# Reading a nanobody interface swap by swap: the DUF5675 domain-containing protein

The target is a bacterial DUF5675 domain-containing protein.

Target sequence, numbered sequentially: MGCRIKLVRTTETAESFISDLYLNGIKIGYALELPWKDNQEFISCIPAGQYTAFIRKAETSKWSHDTIQLHHVPERSAIQIHRGNFPDDTDGCILPGTSKGQNSVGSSRIALDKIMAAAVDAGIIFVEISEQSK

Starting nanobody, also numbered sequentially along its chain: QVQLVESGGGLVQPGGSLRLSCAASRSPISRFRVGWYRQAPGKERESVASHGKYGRIEYADSVKGRFTISRDNAKNTVYLQMNSLKPEDTAVYYCTTEIVDLGIFSWGQGTQVTVSS

Co-folded model of the target and the binder:
């Protein structure tokens, strides 16, 4: 059985893009990304679409916790789902949370822990990013 | 590949003030979290202050209320205003930029600050 992580992008401001966050079809909170800036490194969220992903172990980086790293993001590298609450905590990675505020998410550790619990031993991890309205 | 050059260090008496500047080149600092670290002899390098791309500022407890970090993206320059200096602030001060998602830092060569009577 796989792990399916889905972001539905709903609210974009000059500083962030907030998504509804689903884990295996169940809404578990929200995600924060940077706004869309033409996929530019360090300032943009990544293109919408479907990605496979893997667990990046804490031992292979400076992070104090495991993360989800996405495969094959066009023109980007090391795009992860990792802890953080504000736009200043990311250069284009995805920040999960259980709540949201103005350009923010809350309780990022708790949300990431839920994701990691589903991802462990899942075999395959999918990350889908879509936009709700245009 | 950001290049960072600090200036403004020197010898100052306790209670005095210094303003450090950090000129950046080869990349705009608007893309990065910027900051100041310091390292006293025999001690580990420690964070002093940081300034996010969207204006979040953090200080070490030991300098809060005395030091002020700022940045001028148009001049590609980072500043540290240090007031009420104490002998404990004696260190080499390094300007930094950080790619926060990767924990990758660029560092200047450092500028010496010495606080003594």
């Amino acid at each position: 059985m796989g792990c399916r992580i889905k972001l539905v992008r709903t609210t974009e401001t000059a500083e962030s893009f907030i998504s509804d966050l689903y884990l295996n079809g169940i809404k578990i909170g929200y995600a924060l990304e940077l706004p869309w800036k033409d996929n530019q490194e360090f300032i943009s969220c990544i293109p919408a679409g479907q990605y496979t992903a893997f667990i990046r172990k804490a031992e292979t980086s400076k992070w104090s916790h495991d993360t989800i790293q996405l495969h094959h993001v066009p023109e980007r590298s090391a795009i992860q789902i990792h802890r953080g609450n504000f736009p200043d905590d990311t250069d284009g990675c995805i920040l999960p949370g259980t709540s949201k505020g103005q350009n923010s998410v809350g309780s990022s550790r708790i949300a990431l822990d839920k994701i990691m619990a589903a991802a462990v031993d899942a075999g395959i991890i999918f990350v889908e990013i879509s936009e709700q309205s245009k | 590949q950001v290049q960072l050059v600090e200036s403004g260090g020197g010898l100052v008496q306790p209670g005095g003030s210094l303003r450090l500047s950090c000129a950046a080149s080869r990349s705009p600092i608007s893309r990065f979290r910027v900051g100041w670290y310091r390292q006293a002899p025999g001690k580990e390098r420690e964070s002093v202050a940081s300034h996010g791309k969207y204006g979040r500022i953090e200080y070490a407890d030991s300098v809060k209320g005395r030091f002020t970090i700022s940045r001028d993206n148009a001049k590609n320059t980072v500043y540290l205003q240090m007031n009420s200096l104490k002998p404990e602030d004696t260190a080499v001060y390094y300007c930094t930029t950080e790619i926060v998602d990767l924990g990758i830092f660029s560092w200047g060569q450092g500028t010496q600050v010495t606080v003594s009577s």

Every structure and every outcome described here is computed, not measured, so whether any of these designs really binds is unknown.

## 1. G103D

The starting design is the first reference. What happens if Gly103, in the binder's CDR3 loop, becomes an aspartate, trading no side chain for a short, negatively charged one?

Result: G103D is a predicted loss, and the starting design stays the reference. Gly103 has only slight contact with the target's Lys62. Asp103 lies against Lys62 and forms a salt bridge with it, and the neighboring binder residue Ile99 also gains contact with the target's Asp91. The added contacts therefore do not explain the result. One inference is that this spot in the loop depends on glycine's small size and flexibility.

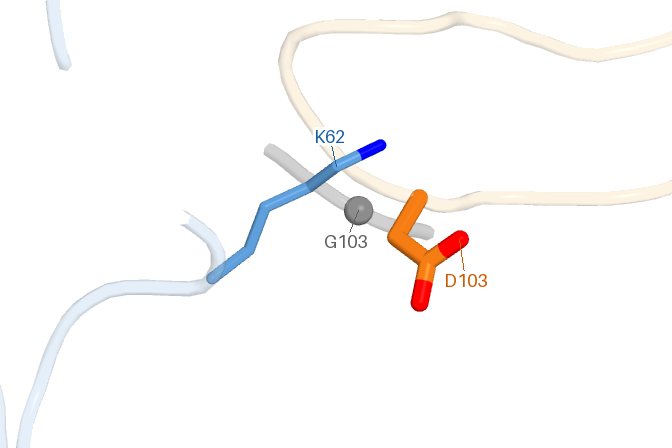
Close-up of G103D with the target's Lys62; the old side chain is gray, the new one orange and the target's residue blue. Each close-up shows one of several predicted models, with close polar atoms joined by dashes; only those that persist from model to model count as bonds in the text.

## 2. R31L

Arg31 sits in CDR1. Does the reference do better or worse when this long, charged side chain is replaced by leucine, which is shorter and purely hydrophobic?

Result: R31L is favored by the calculation, and the design carrying it becomes the new reference. The contact partner does not change: both Arg31 and Leu31 lie against the target's Phe42. What changes is the character of the contact. A plausible inference is that a greasy side chain suits an aromatic neighbor better than a charged one, which has to give up some of its water to sit there.

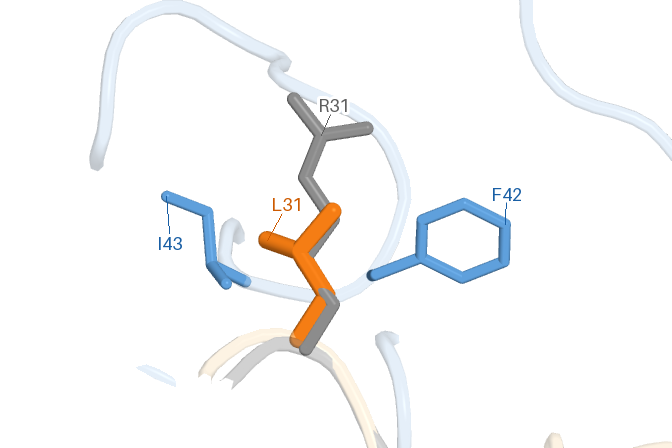
Close-up of R31L with the target's Phe42 and Ile43.

## 3. Y54F

Tyr54 is in CDR2. Phenylalanine keeps its ring and drops only the hydroxyl group. How much does that hydroxyl matter?

Result: The calculation sees hardly any difference, so Y54F is not carried forward and the reference keeps Tyr54. The tyrosine touches the target's Glu15, Leu34, Pro87 and Asp88. Phe54 keeps all of these except Glu15, and the hydrogen bond from the residue's own backbone to Asp88 also survives. The inference is that the aromatic ring does most of this side chain's work.

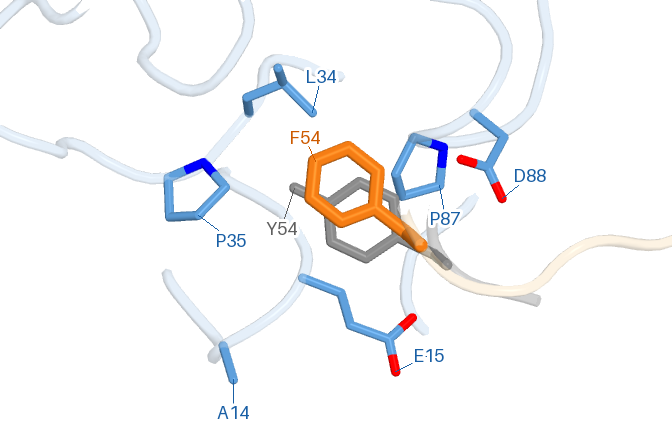
Close-up of Y54F with the target's Ala14, Glu15, Leu34, Pro35, Pro87 and Asp88.

## 4. R33N

Arg33, in CDR1, is long and positively charged. Asparagine is shorter and neutral but still polar. Which does the model prefer?

Result: R33N is a predicted gain, and it joins R31L in the reference. Arg33 makes a side-chain hydrogen bond to the backbone of the target's Asp88 and a salt bridge with Asp89. Asn33 keeps the hydrogen bond and gives up the salt bridge. Nearby, the binder's Leu31 and Lys53 both gain contact with the target's Ile43, while Lys53 loses a hydrogen bond to the backbone of Phe42 and Tyr54 loses its contact with Asp88. This mixed tally does not fully explain the gain. Perhaps the salt bridge was worth less than the cost of stripping water from a charged group.

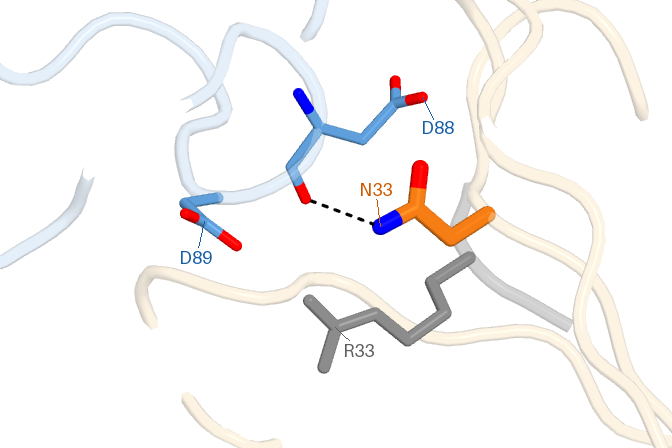
Close-up of R33N with the target's Asp88 and Asp89.

## 5. G52F

Gly52 is another glycine, this time in CDR2. What does the model make of a large aromatic ring in its place?

Result: G52F is strongly disfavored by the calculation, and the reference is unchanged. Gly52 comes only just within reach of the target's Asp88. With Phe52, the model cannot place the residue against the target with any confidence, so there are no new contacts to interpret. The likeliest inference is one of size: there seems to be little room here for a bulky side chain.

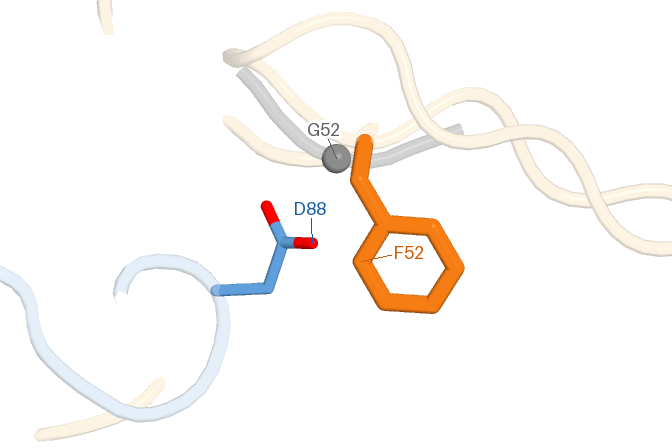
Close-up of G52F with the target's Asp88.

## 6. V100I

Val100 lies in CDR3. Isoleucine has the same branched, hydrophobic character with one more carbon. Does the extra bulk change anything?

Result: V100I comes out level with the reference, which keeps Val100. Both side chains rest against the target's Asp89 and Thr90, and in both cases the residue's own backbone bonds to Asp91. A second backbone hydrogen bond, to Lys62, is missing with Ile100. Since the prediction barely moves, that bond may contribute little, and branched hydrophobic bulk may be what counts.

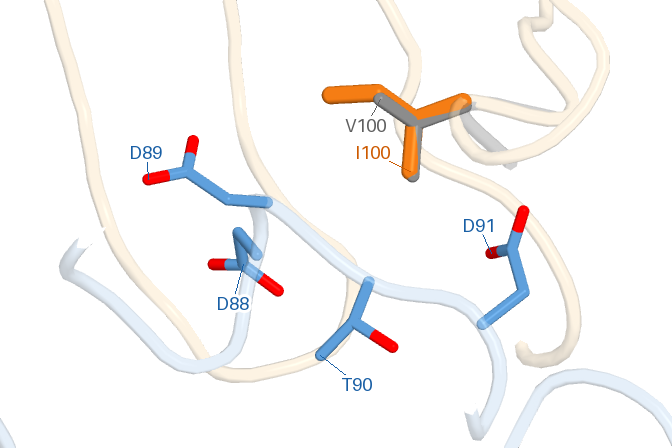
Close-up of V100I with the target's Asp88, Asp89, Thr90 and Asp91.

## 7. Y54L

Back at position 54 in CDR2, leucine is hydrophobic like phenylalanine but has no ring. Can it stand in for Tyr54?

Result: Y54L is a predicted loss, and Tyr54 stays. In the current reference, the tyrosine touches the target's Glu15, Leu34, Pro35 and Pro87, and its side chain bonds to the backbone of Ile43. Leu54 keeps only Glu15 and Pro87, along with the backbone hydrogen bond to Asp88. Around it, the binder's Leu31 and Lys53 lose Ile43, and Asp101 loses a hydrogen bond to Thr90. Leucine's smaller, non-aromatic side chain probably covers too little of this surface.

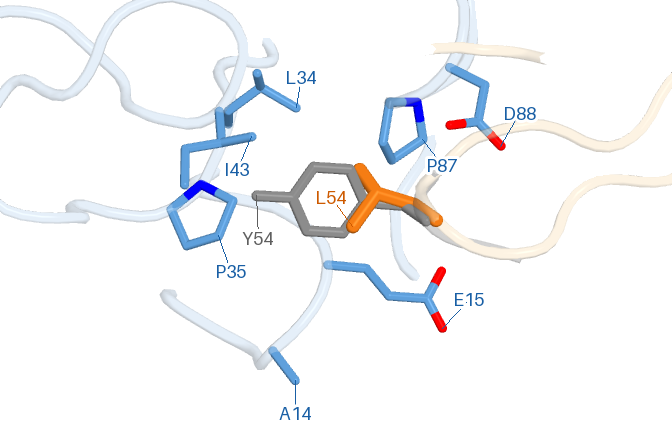
Close-up of Y54L with the target's Ala14, Glu15, Leu34, Pro35, Ile43, Pro87 and Asp88.

## 8. N33H

Position 33 in CDR1 now holds asparagine. Histidine is also polar and can also form hydrogen bonds, but it carries them on a ring. Is it a fair substitute?

Result: N33H is a large predicted loss, so Asn33 remains in the reference. The side-chain hydrogen bond from Asn33 to the backbone of the target's Asp88 disappears, and His33 has little more than a glancing contact with that residue. Lys53 regains its bond to the backbone of Phe42 but loses Ile43; Tyr54 regains Asp88 but loses Pro35 and its bond to the backbone of Ile43. The lost Asp88 bond is the likeliest reason, by inference, because polarity alone does not replace it.

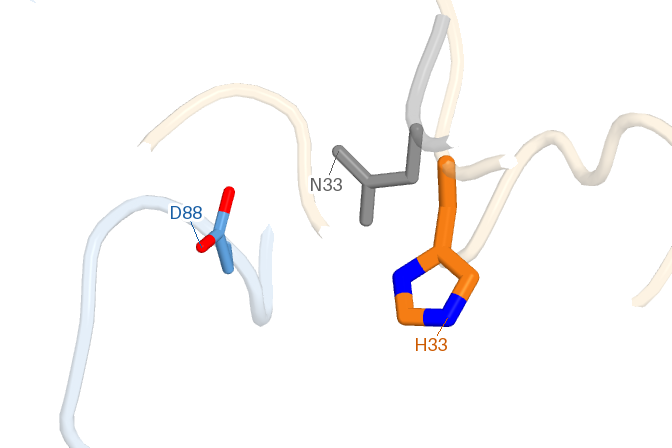
Close-up of N33H with the target's Asp88.

## 9. R56F

Arg56, in CDR2, is long and positively charged. What if a neutral aromatic ring takes its place?

Result: R56F is heavily disfavored by the calculation, and the reference keeps its arginine. Arg56 lies against the target's Phe86 and Asp88, and its own backbone bonds to Asp88. Phe56 retains both links to Asp88 but loses Phe86, even though two aromatic residues might be expected to pair well. An inference from charge is that a positive side chain suits the neighborhood of acidic Asp88 better than a neutral one.

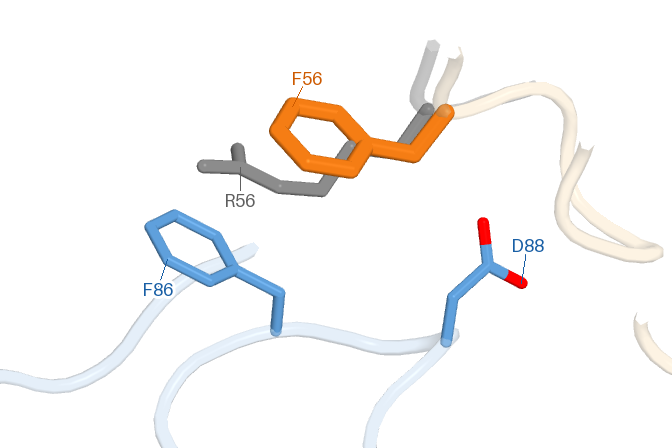
Close-up of R56F with the target's Phe86 and Asp88.

## 10. L102W

Leu102 is in CDR3. Tryptophan, the largest side chain, offers far more surface. Does the interface benefit?

Result: L102W is a predicted loss and is not carried forward. Leu102 has only marginal contact with the target's Lys62 and Ala78. Trp102 instead lies against Glu41 and Phe42, which looks like an improvement on paper. The contacts do not account for the outcome; the bulk of tryptophan may strain the loop, but that is only an inference.

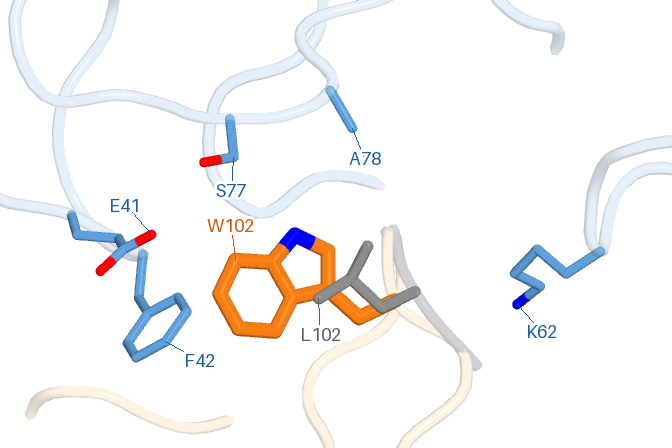
Close-up of L102W with the target's Glu41, Phe42, Lys62, Ser77 and Ala78.

## 11. G103E

Glutamate at position 103 in CDR3 carries the same charge as aspartate on a longer side chain. How does it compare with the glycine in the reference?

Result: G103E is a large predicted loss, and Gly103 stays. Glu103 does lie against the target's Lys62, where glycine makes only slight contact, but no salt bridge appears. Elsewhere, the binder's Gly55 loses its backbone hydrogen bond to Asp88. As with aspartate, the inference is that a side chain at this position costs more than its contact with Lys62 returns.

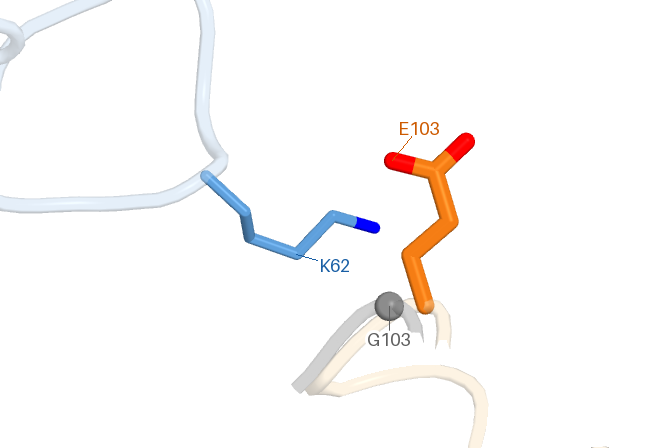
Close-up of G103E with the target's Lys62.

## 12. D101S

Asp101, in CDR3, is negatively charged and sits close to the target's Asp91, which has the same charge. Would a small, neutral serine be an improvement?

Result: D101S is disfavored by the calculation, and the reference stands. Asp101 is richly connected: its side chain bonds to the target's His82 and Thr90 and to the backbone of Asp91, Gly92 and Cys93. Ser101 is left with Asp91 alone, through contact and hydrogen bonds. Binder residues Gly55, Arg56 and Val100 each lose a contact as well. Removing the like charges evidently does not compensate in the model, probably because serine is too short and has too little hydrogen-bonding capacity to replace the network.

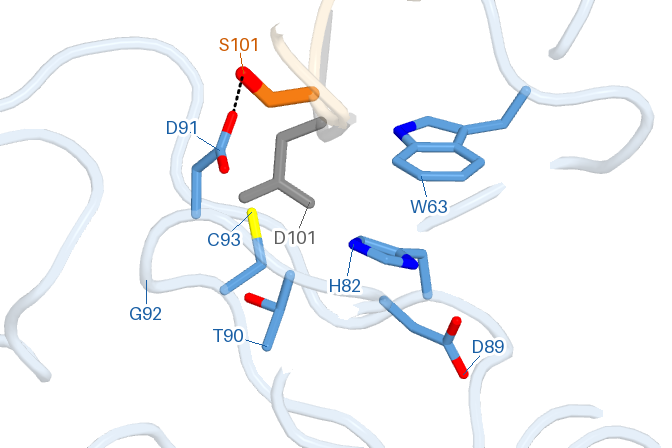
Close-up of D101S with the target's Trp63, His82, Asp89, Thr90, Asp91, Gly92 and Cys93.

## 13. V100A

Alanine at position 100 in CDR3 is still hydrophobic but much smaller than valine. Is the reduced bulk tolerated?

Result: V100A is a large predicted loss, and Val100 is retained. Ala100 keeps both backbone hydrogen bonds, to the target's Lys62 and Asp91, and still touches Asp89, but it no longer reaches Thr90. Contacts also vanish at the binder's Phe32, Lys53 and Gly55. Because the backbone bonds survive, the inference is that the missing side-chain bulk does the damage.

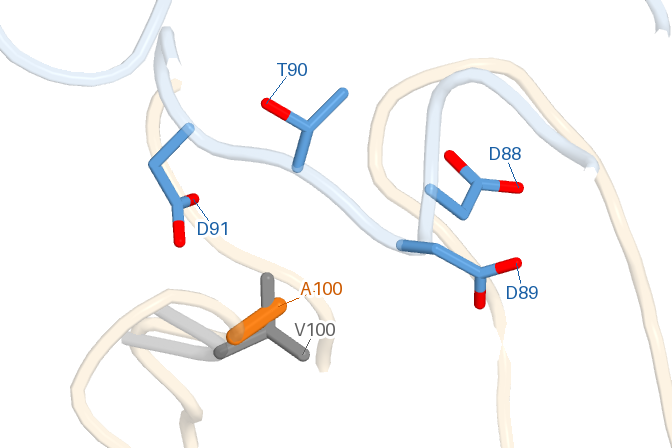
Close-up of V100A with the target's Asp88, Asp89, Thr90 and Asp91.

## 14. G103P

Proline at position 103 in CDR3 adds no charge, but it makes the chain stiffer. Does that suit the loop?

Result: G103P is a predicted loss, and the glycine stays in the reference. Pro103 lies against the target's Lys62, yet two hydrogen bonds disappear nearby: one from the backbone of Val100 to Lys62 and one from Asp101 to Thr90. The inference is that the loop needs glycine's freedom here, which proline restricts.

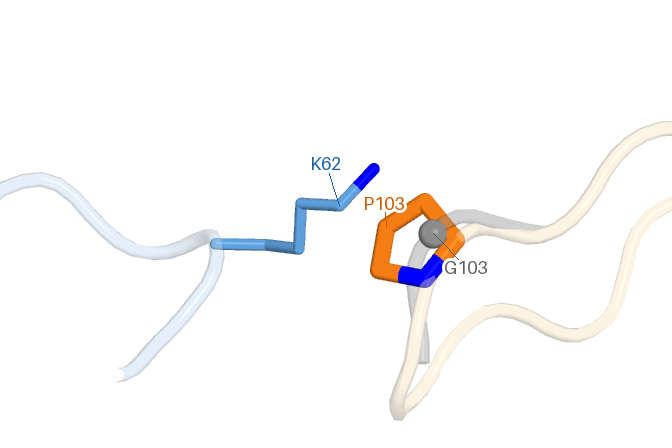
Close-up of G103P with the target's Lys62.

## 15. F32D

Phe32 in CDR1 is aromatic and hydrophobic. Aspartate is small and negatively charged. What does this reversal of character do?

Result: F32D is strongly disfavored by the calculation and is set aside. Phe32 lies against the target's Phe42, ring near ring. With Asp32, the model offers no placement it trusts, so no replacement contacts can be read. A reasonable inference is that a charged group is a poor partner for an aromatic surface.

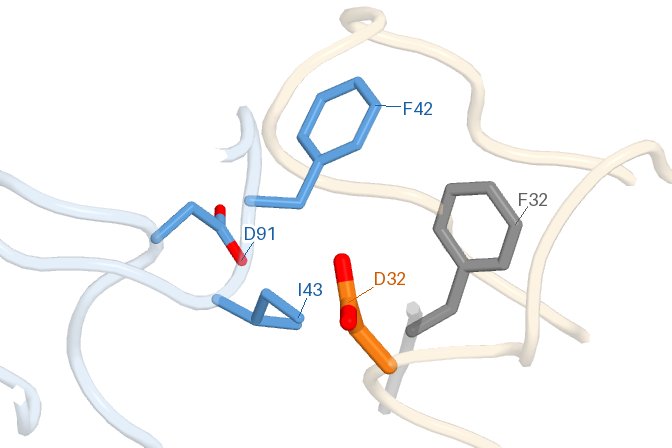
Close-up of F32D, with the variant laid onto the earlier design's pose, and the target's Phe42, Ile43 and Asp91.

## 16. I99F

Ile99 is in CDR3. Phenylalanine is also hydrophobic, but larger and flat. Does it improve on isoleucine?

Result: I99F is a large predicted loss, and the reference keeps Ile99. Phe99 still touches the target's Phe42, just as Ile99 does. The losses are around it: the binder's Leu31 loses Ile43, Phe32 loses Phe42, and Gly55 loses its backbone bond to Asp88. The inference is that a rigid ring crowds its neighbors.

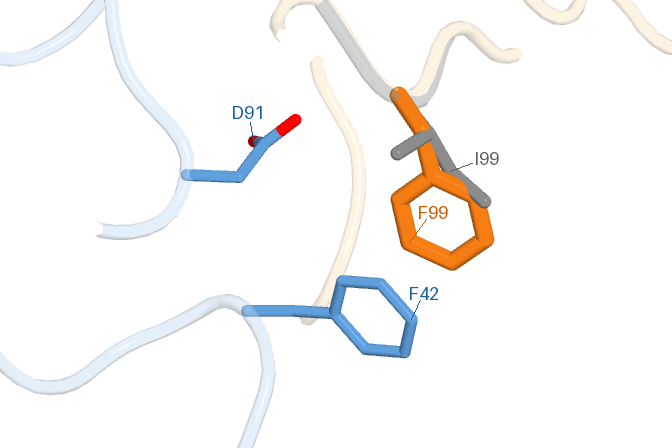
Close-up of I99F with the target's Phe42 and Asp91.

## 17. I99K

Lysine at position 99 in CDR3 replaces a hydrophobic side chain with a long, flexible one that ends in a positive charge. How does the model judge it?

Result: I99K is a predicted gain, and it is carried into the reference. Lys99 maintains the contact with the target's Phe42, while the binder's Asp101 loses a hydrogen bond to Thr90. The contacts alone do not explain the improvement. One inference is that lysine's flexible carbon chain can cover Phe42 while its charge stays in water.

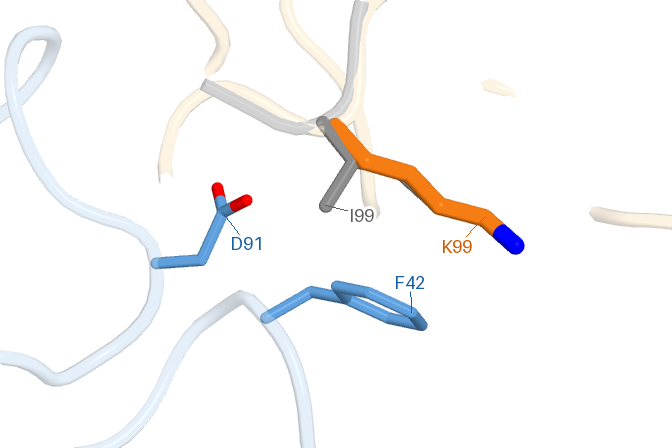
Close-up of I99K with the target's Phe42 and Asp91.

## The final design

The best design overall carries R31L, R33N and I99K, and it is predicted to be far better than the starting nanobody. The model is confident in its interface.

Final nanobody sequence: QVQLVESGGGLVQPGGSLRLSCAASRSPISLFNVGWYRQAPGKERESVASHGKYGRIEYADSVKGRFTISRDNAKNTVYLQMNSLKPEDTAVYYCTTEKVDLGIFSWGQGTQVTVSS

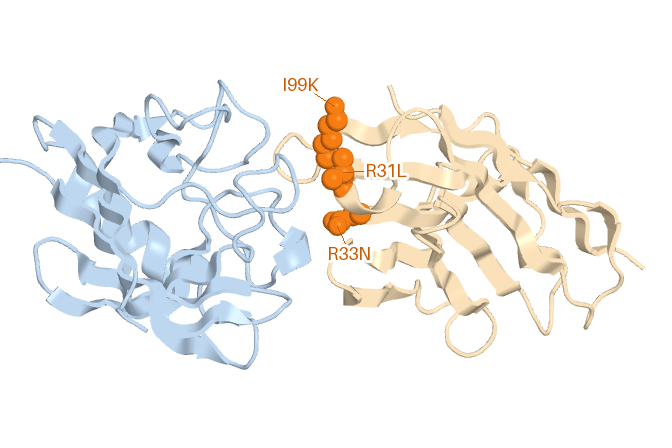
The whole final complex, with the target pale blue, the binder pale orange and the side chains that differ from the start shown as orange spheres.

## What this target wants from a binder

The predictions favor a binder that matches two kinds of surface. Around the target's Phe42 and Ile43, they favor Leu31 over arginine and Phe32 over aspartate. Position 99 also meets Phe42, but there flexible lysine does better than isoleucine, and phenylalanine much worse. Hydrophobicity alone is therefore not the rule. At position 54, an aromatic ring is favored over leucine, and the tyrosine hydroxyl appears to be optional.

Along the target's acidic stretch from Asp88 to Asp91, the favored choices are more specific. Asn33 bonds to the backbone of Asp88 and outranks both arginine and histidine. Arg56 outranks phenylalanine. Lys53 forms a salt bridge with Asp91, but it was never varied, so its importance is an inference from its contacts. Position 100 calls for the bulk of valine or isoleucine, and Asp101 earns its place through its hydrogen bonds despite the like charge nearby.

The predictions also advise against filling spaces simply because a contact looks available. Gly103 outranks aspartate, glutamate and proline, although all three touch Lys62. Phenylalanine at position 52 and tryptophan at position 102 also fare worse, though each is a single test. Here, an added contact is not by itself a sign of a better design.